User: The target is the polymer-forming cytoskeletal protein from Flavobacteriaceae.

Target sequence: MENFKEITLDDAIELVNKNAVIFNEDIIHELEANYEVAGKIVLYSGTTTLDNLVVGNDIVIVDGDLNITDIIEDCEGVDSSLLIVLGNVNCKSLITLSSIFITGDLNATNAIVGDSLCNLSLDVGGNIVTKTILEYGHAIAAEGTITVNDVFSFNAVQDTNGIIEQNLEREDMVDDIVEIDDDEKMENLWETIKYIKNGGEVFREA

Starting binder: SELEKDFAQVMAKAEKLKKLVQSNILSEEEIEELIEAGKDFIEKYGEENVGIGVEINVLKHLIFNAKKLIEDN

Predicted structure:
């Protein structure tokens, strides 16, 4: 029994409507908008376990829990990527340059990174649990609570209690993810991604 | 306002660049135009306008990472 197949827009909308999920109307809106530019819609039926997930120029729907040993990313499909998980997500790190909806909890044992020129969002229906959030111009929201050690954020990280205050400054970041530009430390998105892909787990200087 | 219009123009350049990169087209001219527009915005509004911290941070981030696109190619 295969865990994935290509489905139509009508099938995707039907699936979302049948499940009466949180974000239902927002998800359908994004499905319709992204379908015009996406390559295809891929459905994973039931609990899905993979080593890594790369959301390319596609719409990916998981109808169940998503368990990723290492990294979830959509870096190759900017603007045309959409990930919808109708369940919980467990991973080590999540890196998003596009739109992600998770109806359950998001547990990332290492880090969450978002960068979309402040246009797109990671929307989580339950709780977020992670060690580090690096919000480089993205909207990151949980309807439950966010449990996190370190937050760098210049747009929006928020949960049911409101805005999560930044406690990690550019000056405090490890040299691996920043560079000096005109006498200021500046976060480098691609070095951040590289650091995470190479197993980096410490983002604050000692 | 003039600020809002100026910011929208810079962000329109950023969206155009994203589209070119998605099509596997790297245009140094478009990248340099974006960098210049972002720097002009920061120079005009950056020090004297309270409440645009998000806009300034987005543009600084964008300019820096756009420079890296040029350097890597």
């Amino acid at each position: 029994m295969e865990n994935f197949k290509e489905i139509t827009l009508d099938d995707a909308i039907e699936l979302v409507n049948k499940n009466a999920v949180i974000f239902n109307e927002d998800i359908i809106h994004e499905l319709e908008a992204n379908y015009e530019v996406a390559g295809k819609i891929v459905l994973y039926s039931g609990t899905t376990t993979l080593d890594n997930l790369v959301v390319g120029n596609d719409i990916v729907i998981v109808d169940g829990d998503l368990n990723i040993t290492d990294i979830i990313e959509d870096c190759e499909g900017v603007d045309s990527s959409l990930l919808i998980v109708l369940g919980n997500v467990n991973c080590k790190s999540l890196i998003t340059l596009s739109s992600i909806f998770i109806t359950g909890d998001l547990n990332a044992t290492n880090a969450i990174v978002g960068d979309s020129l402040c246009n797109l969002s990671l929307d989580v229906g339950g709780n977020i649990v992670t060690k580090t959030i690096l919000e480089y111009g993205h909207a990151i929201a949980a309807e439950g609570t966010i449990t996190v050690n370190d937050v760098f954020s210049f747009n929006a990280v928020q949960d049911t209690n409101g805005i999560i205050e930044q406690n990690l400054e550019r000056e405090d970041m490890v040299d691996d993810i920043v560079e000096i530009d005109d006498d200021e430390k500046m976060e480098n998105l691609w070095e951040t991604i590289k650091y995470i892909k190479n197993g980096g787990e410490v983002f604050r200087e000692a | 306002s003039e600020l809002e219009k100026d910011f929208a123009q810079v962000m329109a350049k950023a969206e155009k660049l994203k589209k070119l990169v998605q099509s596997n087209i790297l245009s140094e001219e478009e990248i340099e135009e974006l960098i210049e527009a972002g720097k002009d915005f920061i120079e005009k509004y950056g020090e004297e306008n309270v409440g645009i911290g998000v806009e300034i941070n987005v543009l600084k981030h964008l300019i820096f990472n756009a420079k890296k696109l040029i350097e890597d190619n």

Every structure here, like every gain, loss or lack of change, is computed rather than measured.

What do Q22W and K68Q do to the binder?

Reply: The design ranks far worse. Binder Gln22 in helix 1 normally hydrogen-bonds to target Val78's backbone, and Lys68 in helix 3 forms a salt bridge with target Glu179. Glutamine removes that positive charge, but the new contacts cannot be reliably modelled.

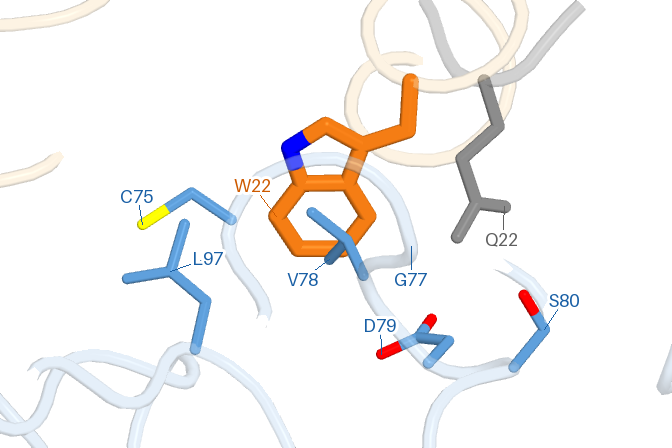
Q22W is overlaid on the earlier pose, with the old side chain gray, the new one orange and target residues, including Val78, blue. In every panel, a dashed line is a polar contact in that particular model; the text follows the consensus of the predictions, so the two can differ.

User: What about H61F with N65L?

Reply: Computed binding goes down sharply. In helix 3, His61 hydrogen-bonds to target Asp115 and Glu187, and Asn65 to the target backbone at Glu187 and Leu189. Neither hydrophobic replacement can make these bonds, which may explain why no dependable pose emerges.

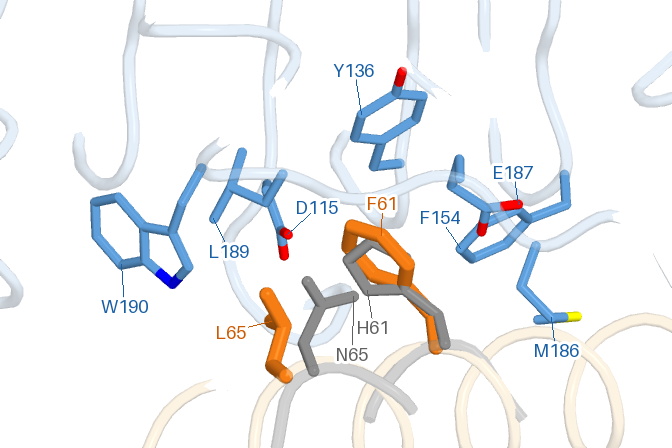
H61F and N65L are overlaid on the earlier pose near target Asp115, Glu187 and Leu189.

User: And K60A with N65Q?

Reply: The predicted effect is negative. Alanine removes Lys60's salt bridge from helix 3 to target Glu184, while glutamine lengthens the amide side chain at 65. The binder's placement is uncertain, and neither swap is isolated.

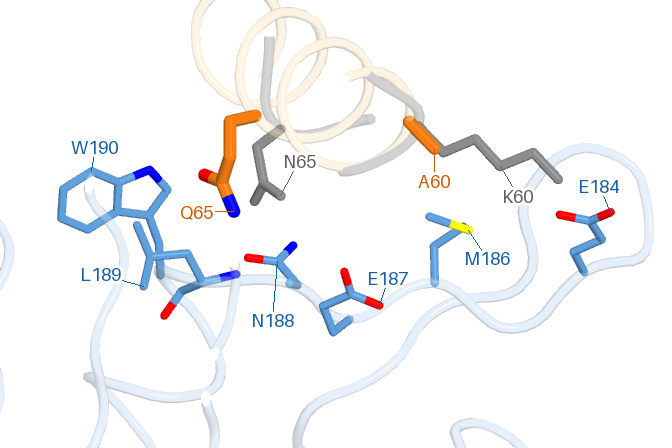
K60A and N65Q are overlaid on the earlier pose near target Glu184 and Leu189.

User: How do E15T and F64Y fare?

Reply: They rank worse, with an uncertain pose. Glu15 in helix 1 hydrogen-bonds to target Asn119, which the shorter threonine might not reach. Phe64 lies against target Glu179, Asp181 and Met186 through Asn188, where an added hydroxyl may fit poorly.

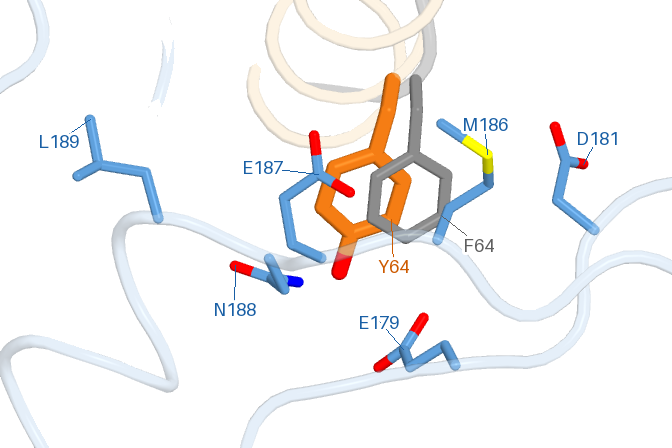
F64Y is overlaid on the earlier pose near target Glu179 and Met186.

User: What happens with V54H and N57F?

Reply: This design is inferior by the score. In helix 3, Val54 originally touches target Asn155, while Asn57 meets target Phe154 and hydrogen-bonds to Arg170. The binder shifts, putting His54 against target Trp190 and Phe57 against target Cys75, perhaps because the rings fit the original site poorly.

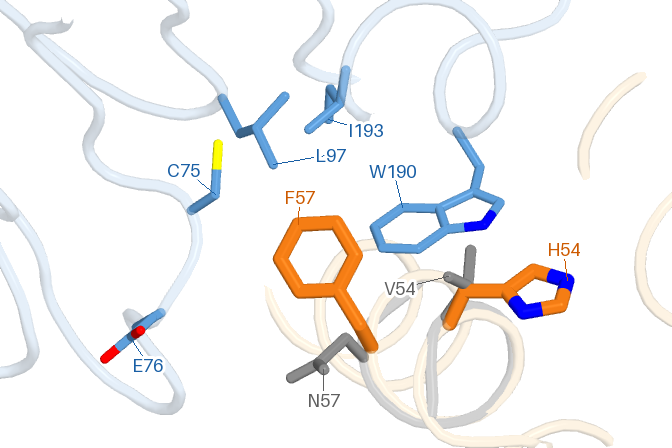
V54H and N57F appear near target Trp190 and Cys75, with the old binder overlaid on the new pose.

User: And K18M with F64Y?

Reply: The predicted effect is strongly negative. Lys18 in helix 1 touches target Leu117 and pairs with Asp79, a salt bridge methionine cannot make. The pose is unreliable, and since F64Y again has a partner, its share of the loss is unknown.

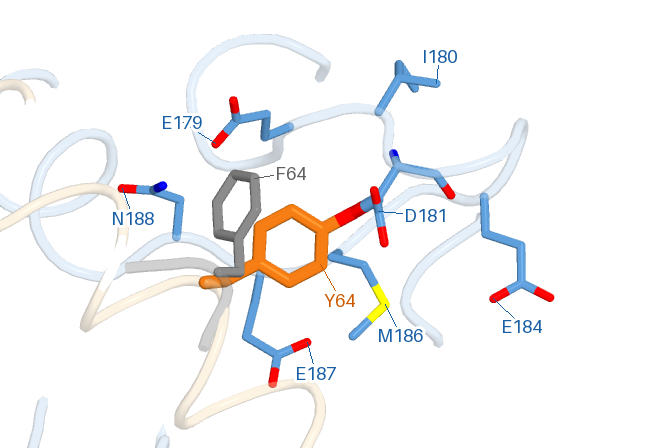
F64Y is shown with target Glu179, Asp181 and Met186.

User: What about K60L and K68D?

Reply: Computed binding goes down. The swaps remove the lysines that pair with target Glu184 and Glu179. Binder Asp68 might also repel the latter, though no trustworthy pose confirms this.

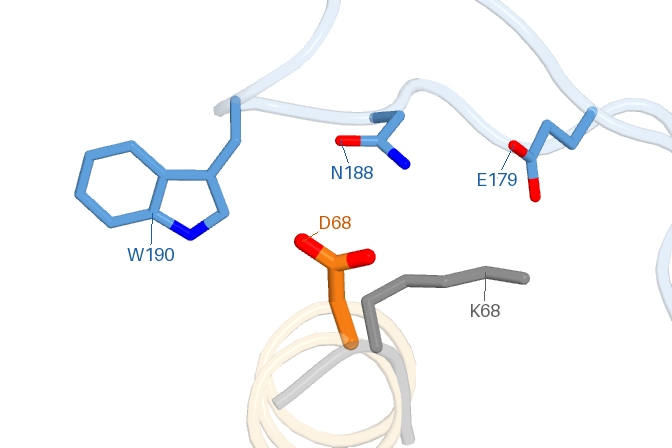
K68D is overlaid on the earlier pose near target Glu179.

User: And K18T with K68I?

Reply: This ranks much worse, so the start remains the best design so far. The new arrangement is unresolved, but neutral side chains cannot keep the salt bridges to target Asp79 and Glu179, plausibly loosening both contacting helices.

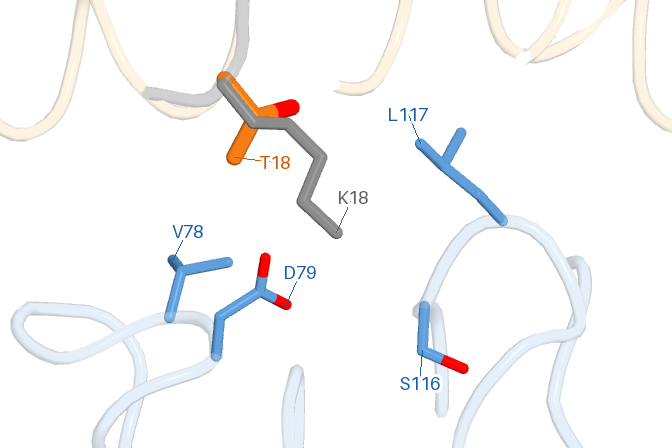
K18T is overlaid on the earlier pose near target Asp79 and Leu117.

User: What do Q22Y and N65Q do?

Reply: Computed binding goes up, and both swaps carry forward. Where Gln22 bonds to target Val78's backbone, Tyr22 rests against target Val78 and Asp115 and hydrogen-bonds to the latter. Gln65 keeps the backbone bond to target Leu189, though not that to Glu187 in this model. Tyrosine's combination of ring and hydroxyl plausibly suits this partly hydrophobic, partly acidic patch. N65Q also appears in a losing design, but its own effect is never isolated.

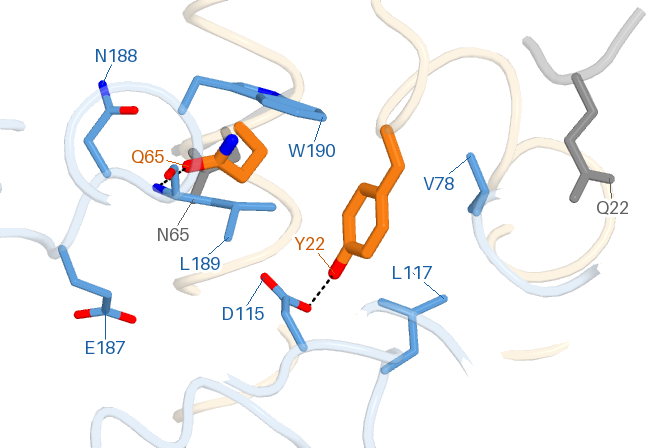
Q22Y and N65Q appear near target Val78, Asp115 and Leu189, with the old binder overlaid on the new pose.

User: From there, what about Q65K and K67A?

Reply: The result is far inferior by the score, with no clear pose. Alanine removes Lys67's salt bridges from helix 3 to target Asp181 and Asp182. Lys65 may also be a poor substitute for the amide that bonds to target Leu189's backbone.

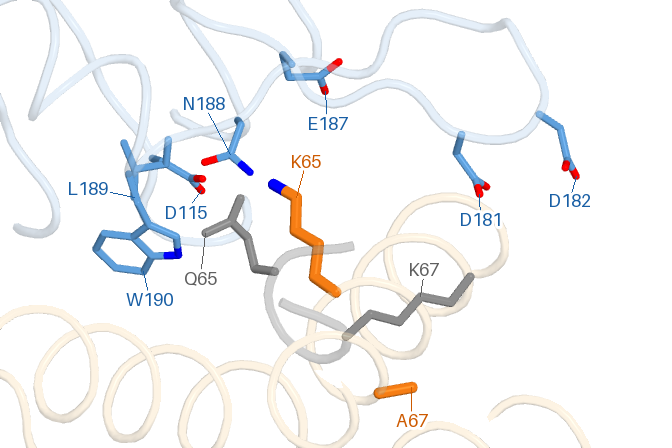
Q65K and K67A are shown with target Asp181, Asp182 and Leu189.

User: How about N57Y with K60N?

Reply: Computed binding drops steeply. Bulky tyrosine may disturb Asn57's fit against target Phe154 and Arg170, while Asn60 cannot form the salt bridge to target Glu184. The model leaves their new contacts unsettled.

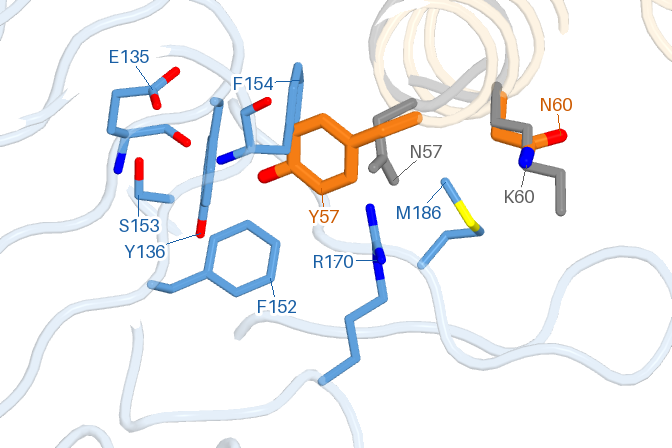
N57Y and K60N are overlaid on the earlier pose near target Phe154 and Arg170.

User: And K18R with K67L?

Reply: They rank far worse. Arginine keeps Lys18's charge but changes its shape beside target Val78, Asp79 and Leu117. Leucine forfeits the pairing with target Asp181 and Asp182. Either swap could matter, and the pose is too uncertain to say more.

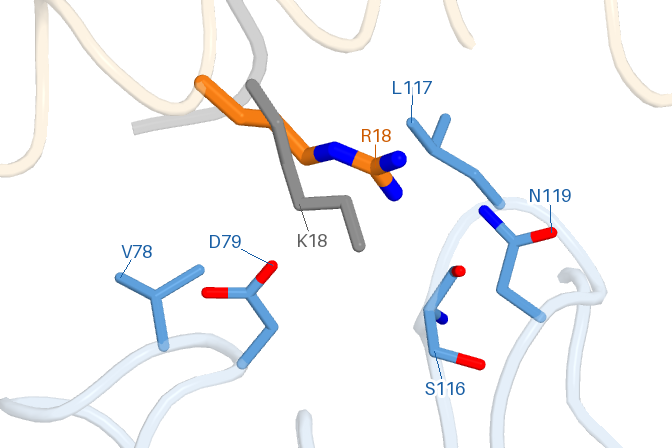
K18R is overlaid on the earlier pose near target Asp79 and Leu117.

User: What comes of Y22W and H61Y?

Reply: The predicted effect is large and negative. Tryptophan lacks the Tyr22 hydroxyl that reaches target Asp115. Tyrosine may be too long for His61's niche among target Asp115, Tyr136, Phe154 and Glu187, although the binder cannot be placed with confidence.

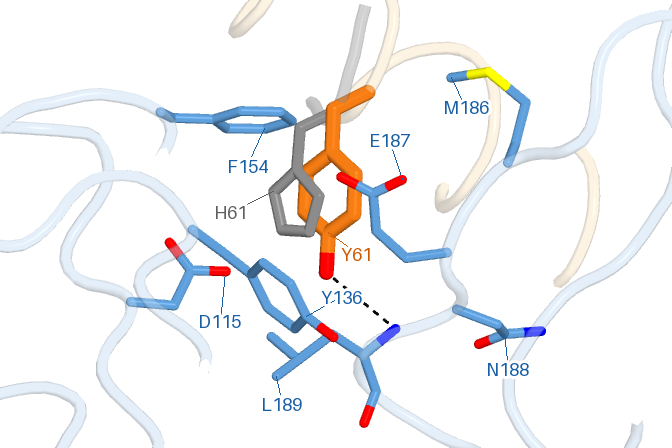
H61Y is shown with target Asp115, Tyr136, Phe154 and Glu187.

User: What about L26K and N57D?

Reply: This ranks better and becomes the best design so far. Binder position 26, in a loop, makes no lasting target contact before or after. Asp57 stays against target Phe154 but lacks Asn57's hydrogen bond to target Arg170.

Elsewhere, Glu15 gains contact with target Leu117 and Tyr22 with target Leu97 and Leu189, while Val58 loses touch with target Cys118. Closer seating of helix 1 may help, but the swapped residues' own contacts do not explain the gain.

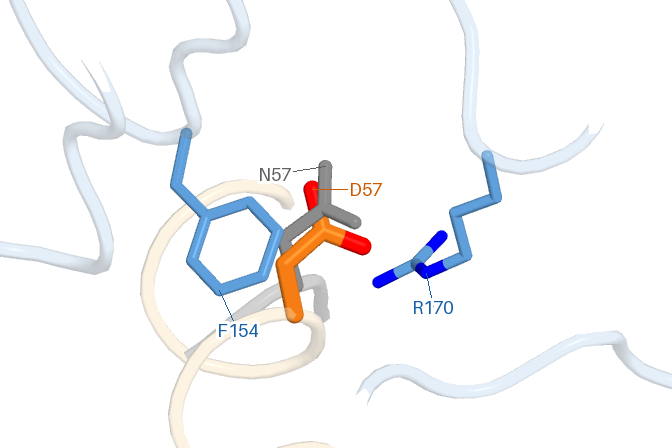
N57D is shown with target Phe154 and Arg170.

User: On that design, what do Y22L and K67Y do?

Reply: Computed binding goes far down. Tyr22 nestles among target Val78, Leu97, Asp115, Leu189 and Trp190, whereas Leu22 only grazes Val78 and Trp190. Tyr67 loses the salt bridges to target Asp181 and Asp182 and finds no stable partner. The binder also shifts, parting His61 from target Glu187, so the damage seems to spread beyond the swaps.

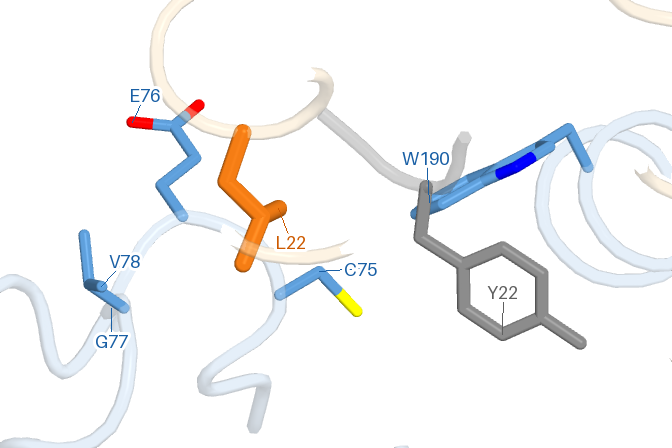
Y22L appears near target Val78 and Trp190, with the old binder overlaid on the new pose.

User: And K18Y with S23D?

Reply: The design is greatly inferior by the score. Tyr18 trades the salt bridge to target Asp79 for a hydrogen bond to Asp115, while binder Tyr22 loses its own bond there, suggesting that the tyrosines compete. Asp23 loses Ser23's faint contact with target Val78, and binder Glu71 comes near the like-charged target Glu179.

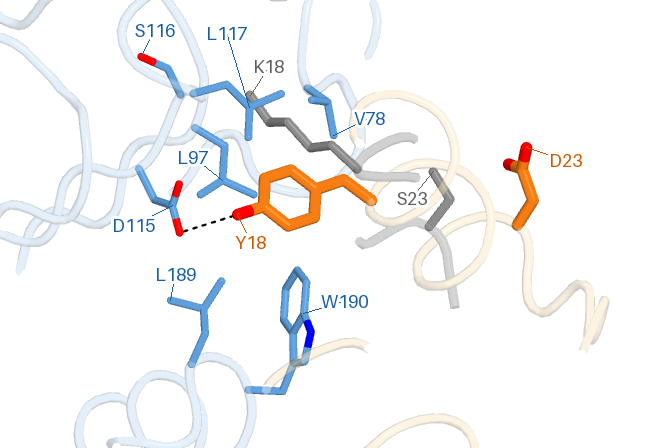
K18Y and S23D are shown with target Val78, Asp115 and Leu117.

User: How do K68Y and L69Y fare?

Reply: They rank much worse. Tyr68 touches target Asn188 and hydrogen-bonds to Glu191, apparently a poor exchange for the salt bridge to target Glu179. Binder position 69 has no persistent target contact either way. Lys18 also loses contact with target Val78, and Tyr22 with target Leu97.

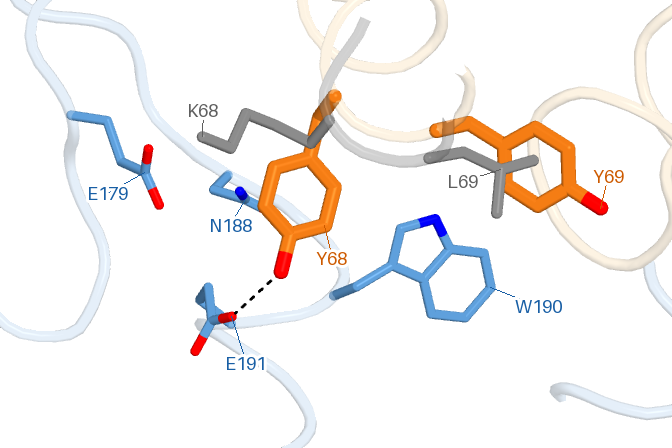
K68Y and L69Y are shown with target Glu179, Asn188 and Glu191.

User: What about E15L with K67M?

Reply: The predicted effect is strongly negative. Glu15 lies against target Leu117, and without a reliable pose it is unclear whether leucine does too. Met67 lacks the charge to pair with target Asp181 and Asp182, a likely cost shared by every replacement tried there.

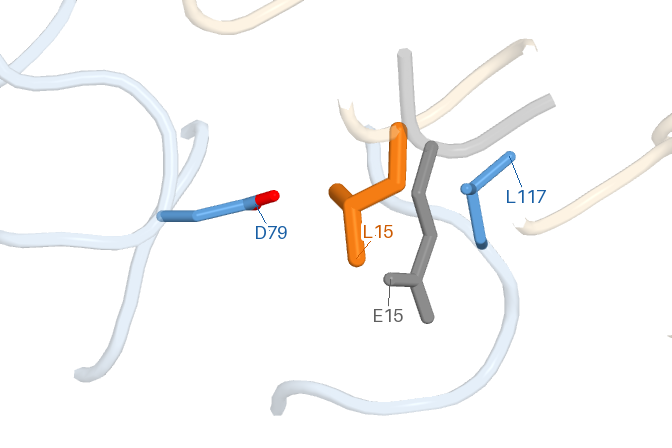
E15L is overlaid on the earlier pose near target Asp79 and Leu117.

User: Which design is best overall?

Reply: The one carrying Q22Y, L26K, N57D and N65Q. It ranks far better than the start, and its interface is predicted with confidence.

Its sequence: SELEKDFAQVMAKAEKLKKLVYSNIKSEEEIEELIEAGKDFIEKYGEENVGIGVEIDVLKHLIFQAKKLIEDN

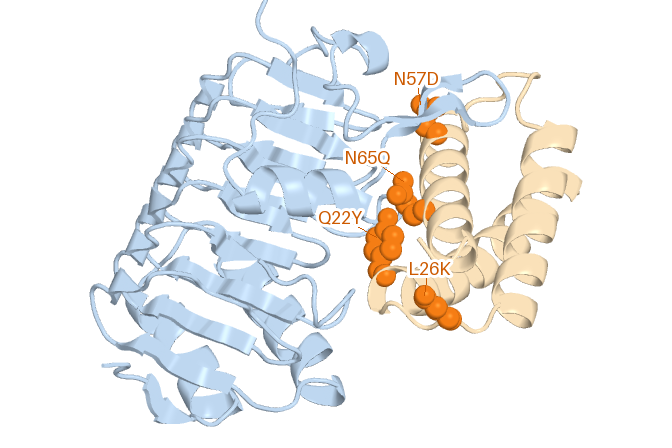
The whole complex shows the target in pale blue and the binder in pale orange, with side chains changed from the start as orange spheres.

User: What does this target want from a binder?

Reply: On helix 1, the predictions favor tyrosine at 22, with its ring among target Val78, Leu97, Leu189 and Trp190 and its hydroxyl at Asp115. Lys18 pairs with target Asp79 and joins binder Ala14, Glu15 and Val58 around target Leu117.

On helix 3, they favor compact Val54 and Asp57 against target Phe154, and His61 as a small polar ring bonding to target Asp115 and Glu187. Phe64 supplies an aromatic surface near target Met186, and Gln65 an amide that, in this design, reaches the target backbone at both Glu187 and Leu189. Lys67 and Lys68 offer positive charge to the target's acidic Asp181, Asp182 and Glu179.

The predictions disfavor removing the interface lysines, putting large rings at 54 and 57, and replacing Tyr22 or His61. Since the swaps all come in pairs, these preferences at single positions remain inferences.